Interviewer: The target is an HTH marR-type domain-containing protein from Bacillota.

Target sequence: MQQNISKCDLRVGLLNIAMLVKKYPHKNQKDLAKELRFTEGAMSHAVKRLIQENILEQIPLESDMRYNRLEVTEKGEKFIRDYESCIHKVFKQIFIGFKDDELKELHTYLKRINSNLEKMSSKEIENL

Starting binder: QSVIYNLKQAIAGLATLIYLKKKDEEDHGHGHEHERKKLKRRAFETLKTGLKMFQKSFDIYLN

A model of the two together, with the target as the first chain:
């Protein structure tokens, strides 16, 4: 009776990792972790899950340092497309009544908020 | 797991920060300051992560 996992149930965080691998196929795990501000351990865990689900695959050792690259599988490409479709369906419902320029403004303000949050120091956070 | 989940997490983080700010004002000088700072950091990470993931989903929608 439990709700089955659907195409929309893949966590946005994990999917964002897959999309970054697709966008930057030559970046390694360390560089991707830095971009997402993940610890190397958290990134390693997320990648392992994506490999287990056959969304990503590790390309065998390409250098003497045993430094592996990640690539999006054919299944991963499909999951990205399906998730994008799910996102469009959800946002279409959430934003009923919004004009296109209102959505662009909201998106701009959200990006500004997130930028401000990214810049806050631990000391500033503690004094909130 | 959905876009809505990330927004709900961000709202929860913000609500927690507001609550903790109110508690700081009520408990001025009390010995719980260290514990509330720890909770603030956790709530802030929840807010930051939830809003960032929501923004990334929004990016996909606007393309």
């Amino acid at each position: 009776m439990q709700q089955n996992i659907s195409k929309c149930d893949l966590r946005v965080g994990l999917l964002n990792i897959a999309m970054l691998v697709k966008k930057y196929p030559h970046k390694n795990q360390k560089d991707l972790a830095k971009e997402l501000r993940f610890t190397e351990g958290a990134m390693s865990h997320a990648v392992k899950r994506l490999i287990q689900e056959n969304i990503l695959e590790q390309i065998p050792l390409e250098s003497d340092m045993r430094y592996n690259r990640l690539e999006v599988t054919e299944k991963g490409e499909k999951f990205i497309r399906d998730y994008e479709s799910c996102i469009h369906k959800v946002f279409k419902q959430i934003f009923i009544g919004f004009k296109d320029d209102e959505l662009k403004e909201l998106h701009t303000y959200l990006k500004r908020i997130n930028s401000n949050l990214e810049k806050m120091s631990s000391k500033e956070i503690e004094n909130l | 797991q959905s876009v809505i989940y990330n927004l709900k997490q961000a709202i929860a983080g913000l609500a927690t920060l507001i609550y903790l700010k109110k508690k700081d004002e009520e408990d001025h000088g009390h010995g719980h300051e260290h514990e509330r700072k720890k909770l603030k950091r956790r709530a802030f990470e929840t807010l930051k992560t939830g809003l960032k993931m929501f923004q990334k989903s929004f990016d996909i929608y606007l393309n």

All structures and binding effects discussed here are predicted, and none has been measured.

The first mutant is E45A+D59E. The binder's Glu45 has no steady partner, and its Asp59 hydrogen-bonds to the target's His107. What happens?

Designer: The pair is predicted to be tolerated, with no gain, so the starting design remains the incumbent. Ala45 makes no steady contact either, while Glu59 keeps the bond and also rests against His107. Either acid seems able to reach it.

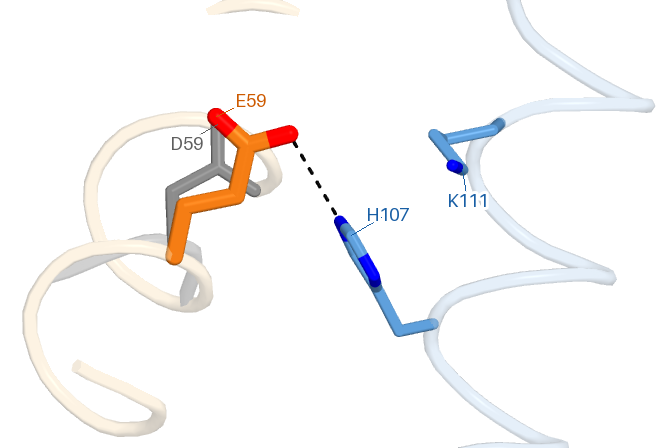
D59E beside the target's His107 and Lys111, with the old side chain gray, the new one orange and target residues blue. These views use one predicted model apiece and draw its polar contacts as dashes; the description keeps to bonds found in a majority of the models.

Interviewer: What about L51F+I60V? Leu51's backbone bonds to the target's Asn114, and Ile60 lies against target Met19 and Ile87.

Designer: This is expected to hurt, and the incumbent stays. No reliable bound structure emerges, so contacts cannot explain the loss.

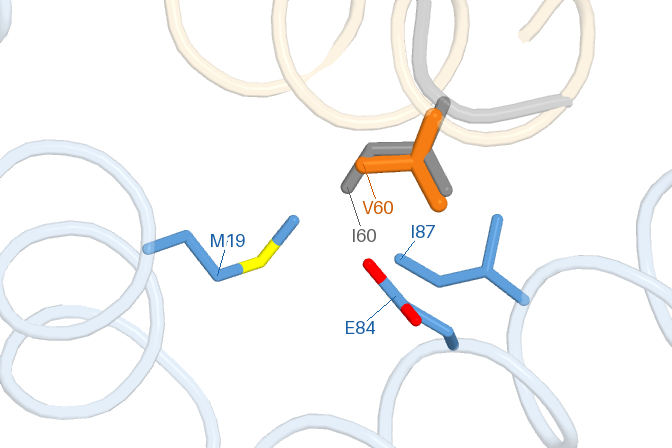
I60V with target Met19, Glu84 and Ile87.

Interviewer: In N6D+Y61F, Asn6 grazes the target's Val12. Tyr61 contacts target His88, Phe91 and Phe95, with a backbone bond to His88.

Designer: Both together are predicted to be tolerated, but are not kept. Asp6 still only grazes Val12. Phe61 loses the bond, retains the packing and adds target Lys92, suggesting the ring matters more than the hydroxyl.

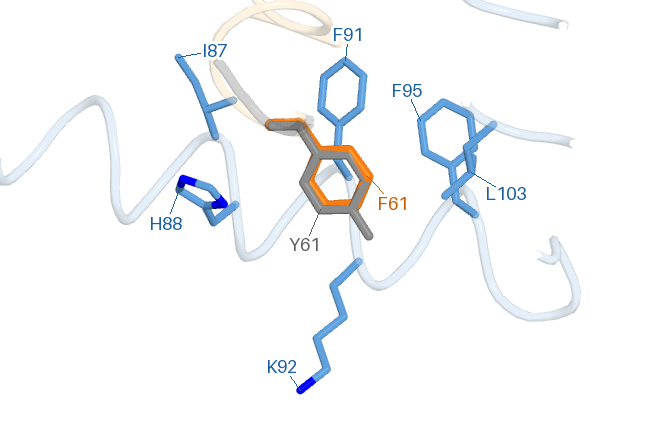
Y61F among target His88, Phe91, Lys92 and Phe95.

Interviewer: And I4V+N6M? Ile4 leans on the target's Val90, and Asn6 skims target Val12.

Designer: It is predicted to be neutral, leaving the incumbent in place. The shorter Val4 loses its contact while Met6 settles against Val12, so the effects may cancel.

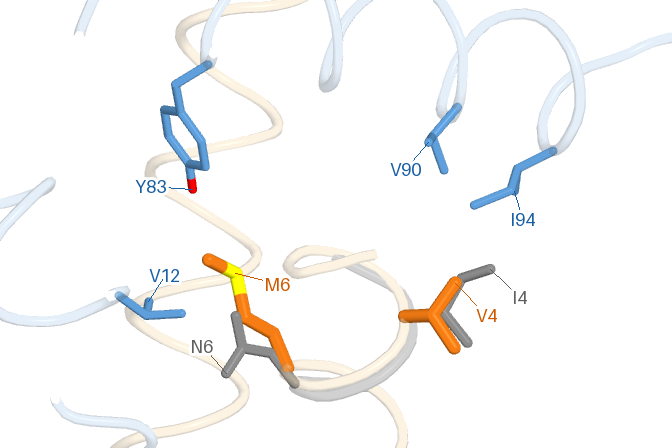
N6M and I4V near target Val12 and Val90.

Interviewer: K56F+S57Q changes Lys56, which hardly reaches the target's Asn16, and Ser57, which touches target Phe91.

Designer: The mutant is predicted to be advantageous and becomes the incumbent. Phe56 meets target Leu20. Gln57 keeps Phe91, adds target Ile87 and hydrogen-bonds to target Tyr83. A ring probably suits the nonpolar leucine, and glutamine reaches farther than serine, though the credit cannot be divided.

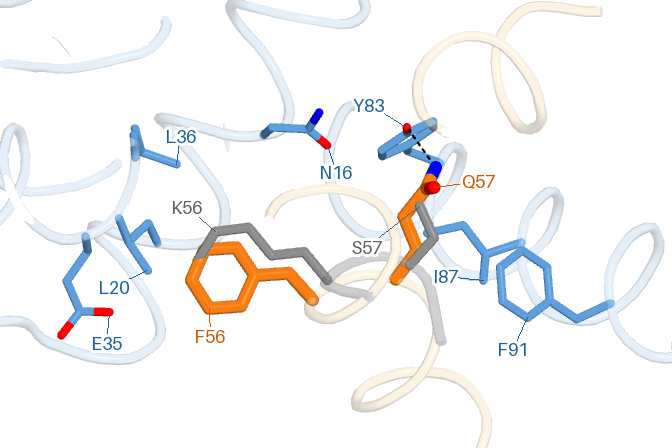
S57Q and K56F with target Leu20, Tyr83, Ile87 and Phe91.

Interviewer: Consider V3N+K52H+L62Y. Val3 nestles among the target's Tyr83, Cys86, Ile87, Val90 and Phe91. Lys52 sits near target Arg37, another positive charge, and Leu62 touches target His107.

Designer: These swaps are expected to hurt badly and are dropped. His52 bonds to the backbone of target Glu35 and Tyr62 adds target Lys104, but Asn3 retains only Ile87 and Val90. A polar amide in that greasy patch is a plausible cause.

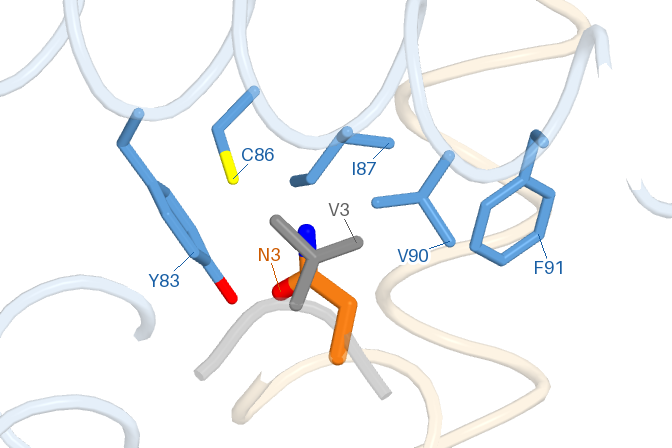
V3N amid target Tyr83, Cys86, Ile87, Val90 and Phe91.

Interviewer: How does S2G+M53Q fare? Ser2 brushes the target's Val12 and Tyr83, while Met53 rests on target Asn16 and Leu36.

Designer: It is predicted to be damaging, so the incumbent holds. Gly2 only brushes Val12, and Gln53 bonds to Asn16 but leaves Leu36. The binder's Val3 also loses target Cys86 and Ile87. Lost packing may outweigh the new bond.

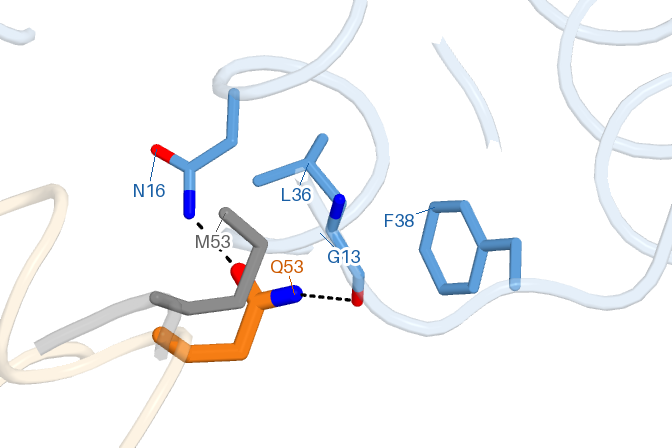
M53Q near target Asn16, Leu36 and Phe38.

Interviewer: S2G+I4T pairs that same serine swap with a change at Ile4, now scarcely touching the target's Val90 and Ile94.

Designer: This combination is expected to help, and both swaps carry forward. Gly2 and Thr4 make only glancing contacts, with Val12 and Val90 respectively, so the interface offers no clear explanation.

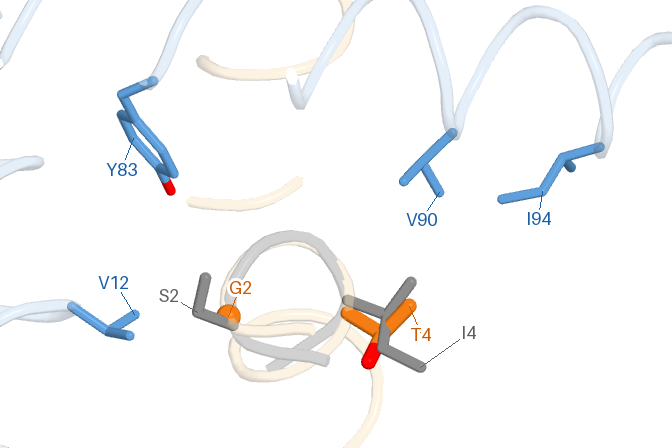
S2G and I4T with target Val12, Tyr83, Val90 and Ile94.

Interviewer: Now F44P+L51H. Phe44 covers the target's Leu117, Met120, Ile125 and Leu128. Leu51 contacts target Leu110 and Asn114.

Designer: The pair is predicted to be severely damaging and is discarded. The complex cannot be modelled with confidence. Proline may disrupt the binder's second helix, and histidine may suit Leu110 poorly, but both ideas are inferences.

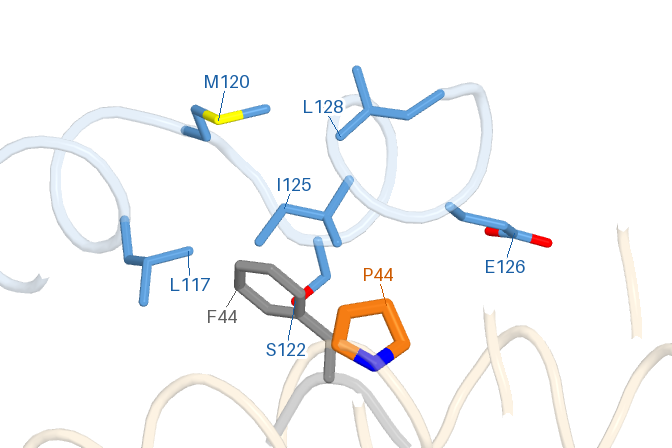
F44P with target Leu117, Met120, Ile125 and Leu128.

Interviewer: F44L+G50N+M53Q alters that same phenylalanine, along with Gly50, which has no steady partner, and Met53, on the target's Asn16 and Leu36.

Designer: The trio is predicted to be advantageous, giving a new incumbent. Leu44 keeps target Met120 and Ile125, and Asn50 stays unpartnered. Gln53 bonds to Asn16 and Leu36's backbone while packing against Leu36 and target Phe38. That fuller fit may contribute, but M53Q also appears in an earlier losing mutant, so context seems to matter.

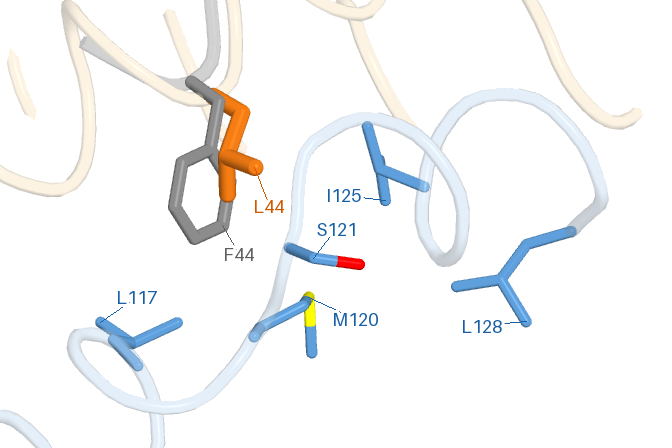
F44L beside target Leu117, Met120, Ile125 and Leu128.

Interviewer: What of L17Y+K52E? Leu17 touches the target's Ile125, and Lys52 lies along target Arg37.

Designer: It is expected to hurt greatly and is set aside. Glu52 forms a salt bridge with Arg37, but Tyr17 leaves Ile125 and merely skims target Leu128. The binder's Lys40 loses Ile125 too. Perhaps the larger ring unsettles this corner beyond what a salt bridge repays.

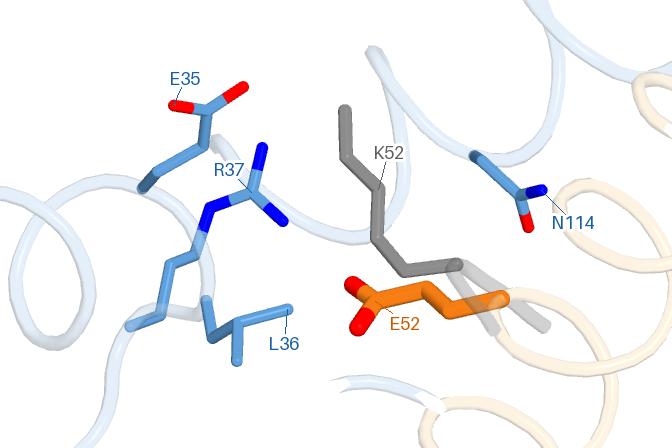
K52E near target Glu35, Leu36 and Arg37.

Interviewer: In G2L+K37E+F56Y, Gly2 grazes the target's Val12 and Lys37 contacts target Glu126. Phe56 now sits against target Asn16, Met19, Leu20 and Leu36.

Designer: Together they are predicted to be very damaging, and none is kept. Leu2 packs against target Arg11 and Val12, and Tyr56 keeps the same neighbours. Glu37, however, places a negative charge beside Glu126, and the binder's Lys40 loses its bond to that residue's backbone. Repulsion is a likely contributor.

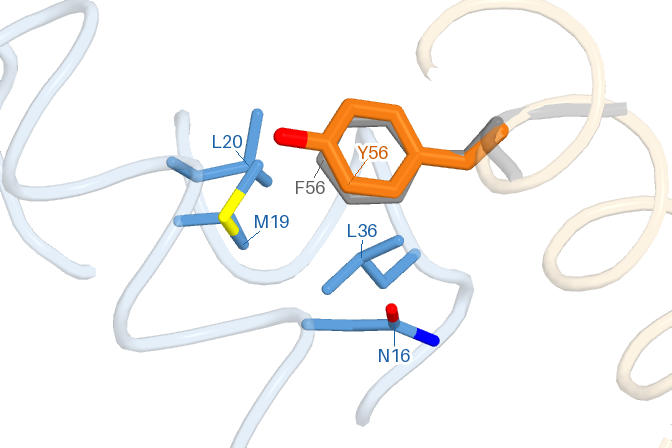
F56Y among target Asn16, Met19, Leu20 and Leu36.

Interviewer: L44F+Q53M+Q57S restores three starting residues. Leu44 touches the target's Met120 and Ile125, Gln53 bonds to target Asn16 and Leu36, and Gln57 to target Tyr83.

Designer: Reverting is expected to hurt substantially, so the incumbent stands. Phe44 regains target Leu117 and Leu128, but Met53 touches only target Val12, and Ser57 only target Phe91. Losing both glutamines' hydrogen bonds could account for it.

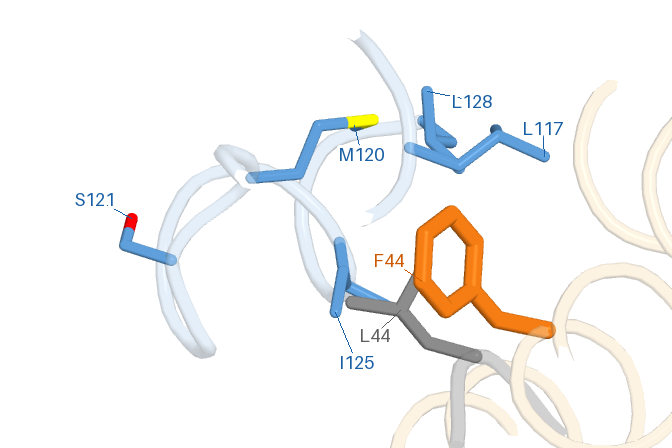
L44F with target Leu117, Met120, Ile125 and Leu128.

Interviewer: Take K48R+F54L+I60P. Lys48 lies near the target's Arg37 and bonds to the backbones of target Leu117 and Met120. Phe54 contacts target Phe91 and Leu110, and Ile60 target Met19 and Ile87.

Designer: This mutant is predicted to be highly damaging and is rejected. It yields no dependable binding arrangement. Proline could break the helix and leucine could underfill the ring's space, but neither is tested alone.

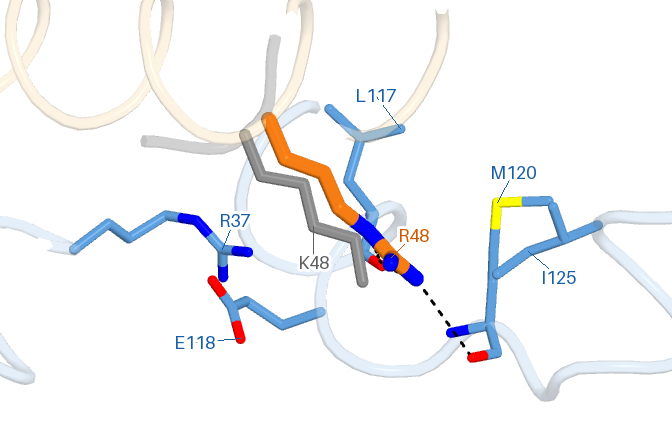
K48R near target Arg37, Leu117 and Met120.

Interviewer: And E45R+L51I? Glu45 now forms a salt bridge with the target's Arg37. Leu51 touches target Leu110 and bonds through its backbone to target Asn114.

Designer: The swaps are expected to hurt, leaving the incumbent unchanged. Ile51 keeps Leu110 and the bond, and adds target Leu117. Arg45 has no steady partner, and the binder's Thr49 loses its bond to Arg37. Charge reversal may be responsible, though branched isoleucine also suits helices less well.

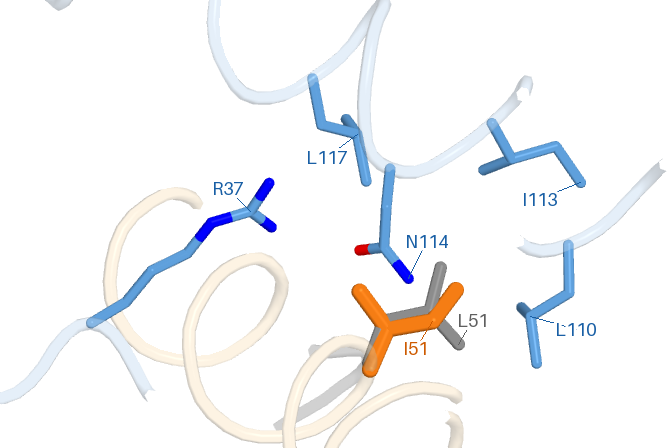
L51I with target Leu110, Asn114 and Leu117.

Interviewer: What about K40V+F56L+I60L? Lys40 contacts the target's Ile125 and bonds to target Glu126's backbone. Phe56 touches target Asn16, Met19, Leu20 and Leu36, and Ile60 target Met19 and Ile87.

Designer: They are predicted to be damaging and are not adopted. Leu60 adds target Glu84, but Leu56 keeps only Leu20. Val40 loses Ile125 and the bond, and the binder's Arg41 loses its salt bridge to Glu126. The smaller side chains at 40 and 56 probably reach too little.

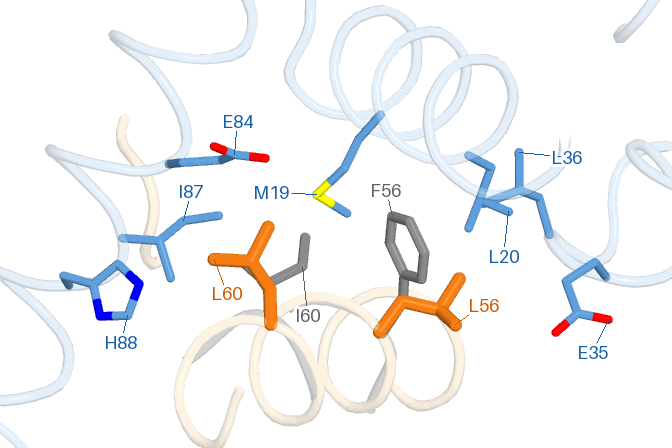
F56L and I60L with target Met19, Leu20, Leu36, Glu84 and Ile87.

Interviewer: Which design is best overall?

Designer: The one carrying S2G+I4T+F44L+G50N+M53Q+K56F+S57Q. It is predicted to bind far better than the start, with a confidently modelled interface.

Final binder: QGVTYNLKQAIAGLATLIYLKKKDEEDHGHGHEHERKKLKRRALETLKTNLKQFQFQFDIYLN

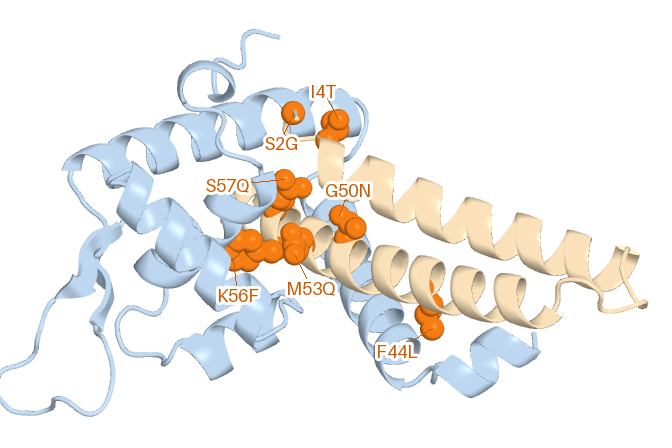
The whole final complex, with the target pale blue, the binder pale orange and side chains that differ from the start as orange spheres.

Interviewer: What does this target want from a binder?

Designer: The predictions favor a nonpolar face on the second helix. The binder's Leu44, Leu47 and Leu51 follow the target's Ile125, Met120, Leu117 and Leu110. Rings at binder positions 54, 58 and 61 surround target Phe91, while binder Phe56 and Ile60 cover the patch around target Met19. Binder Val3 supplies a small hydrophobic group near target Val90.

Among polar contacts, they favor glutamines at binder positions 53 and 57, reaching target Asn16 and Tyr83, and an acid at 59 near target His107. Positive side chains at binder positions 37, 40 and 41 suit target Glu126, and binder Glu45 complements target Arg37.

They disfavor mutants that put proline in this helix, a polar residue at 3, tyrosine at 17, an acid at 37, or smaller side chains at 40 and 56. Because the swaps come in groups, each of these single-position preferences remains an inference.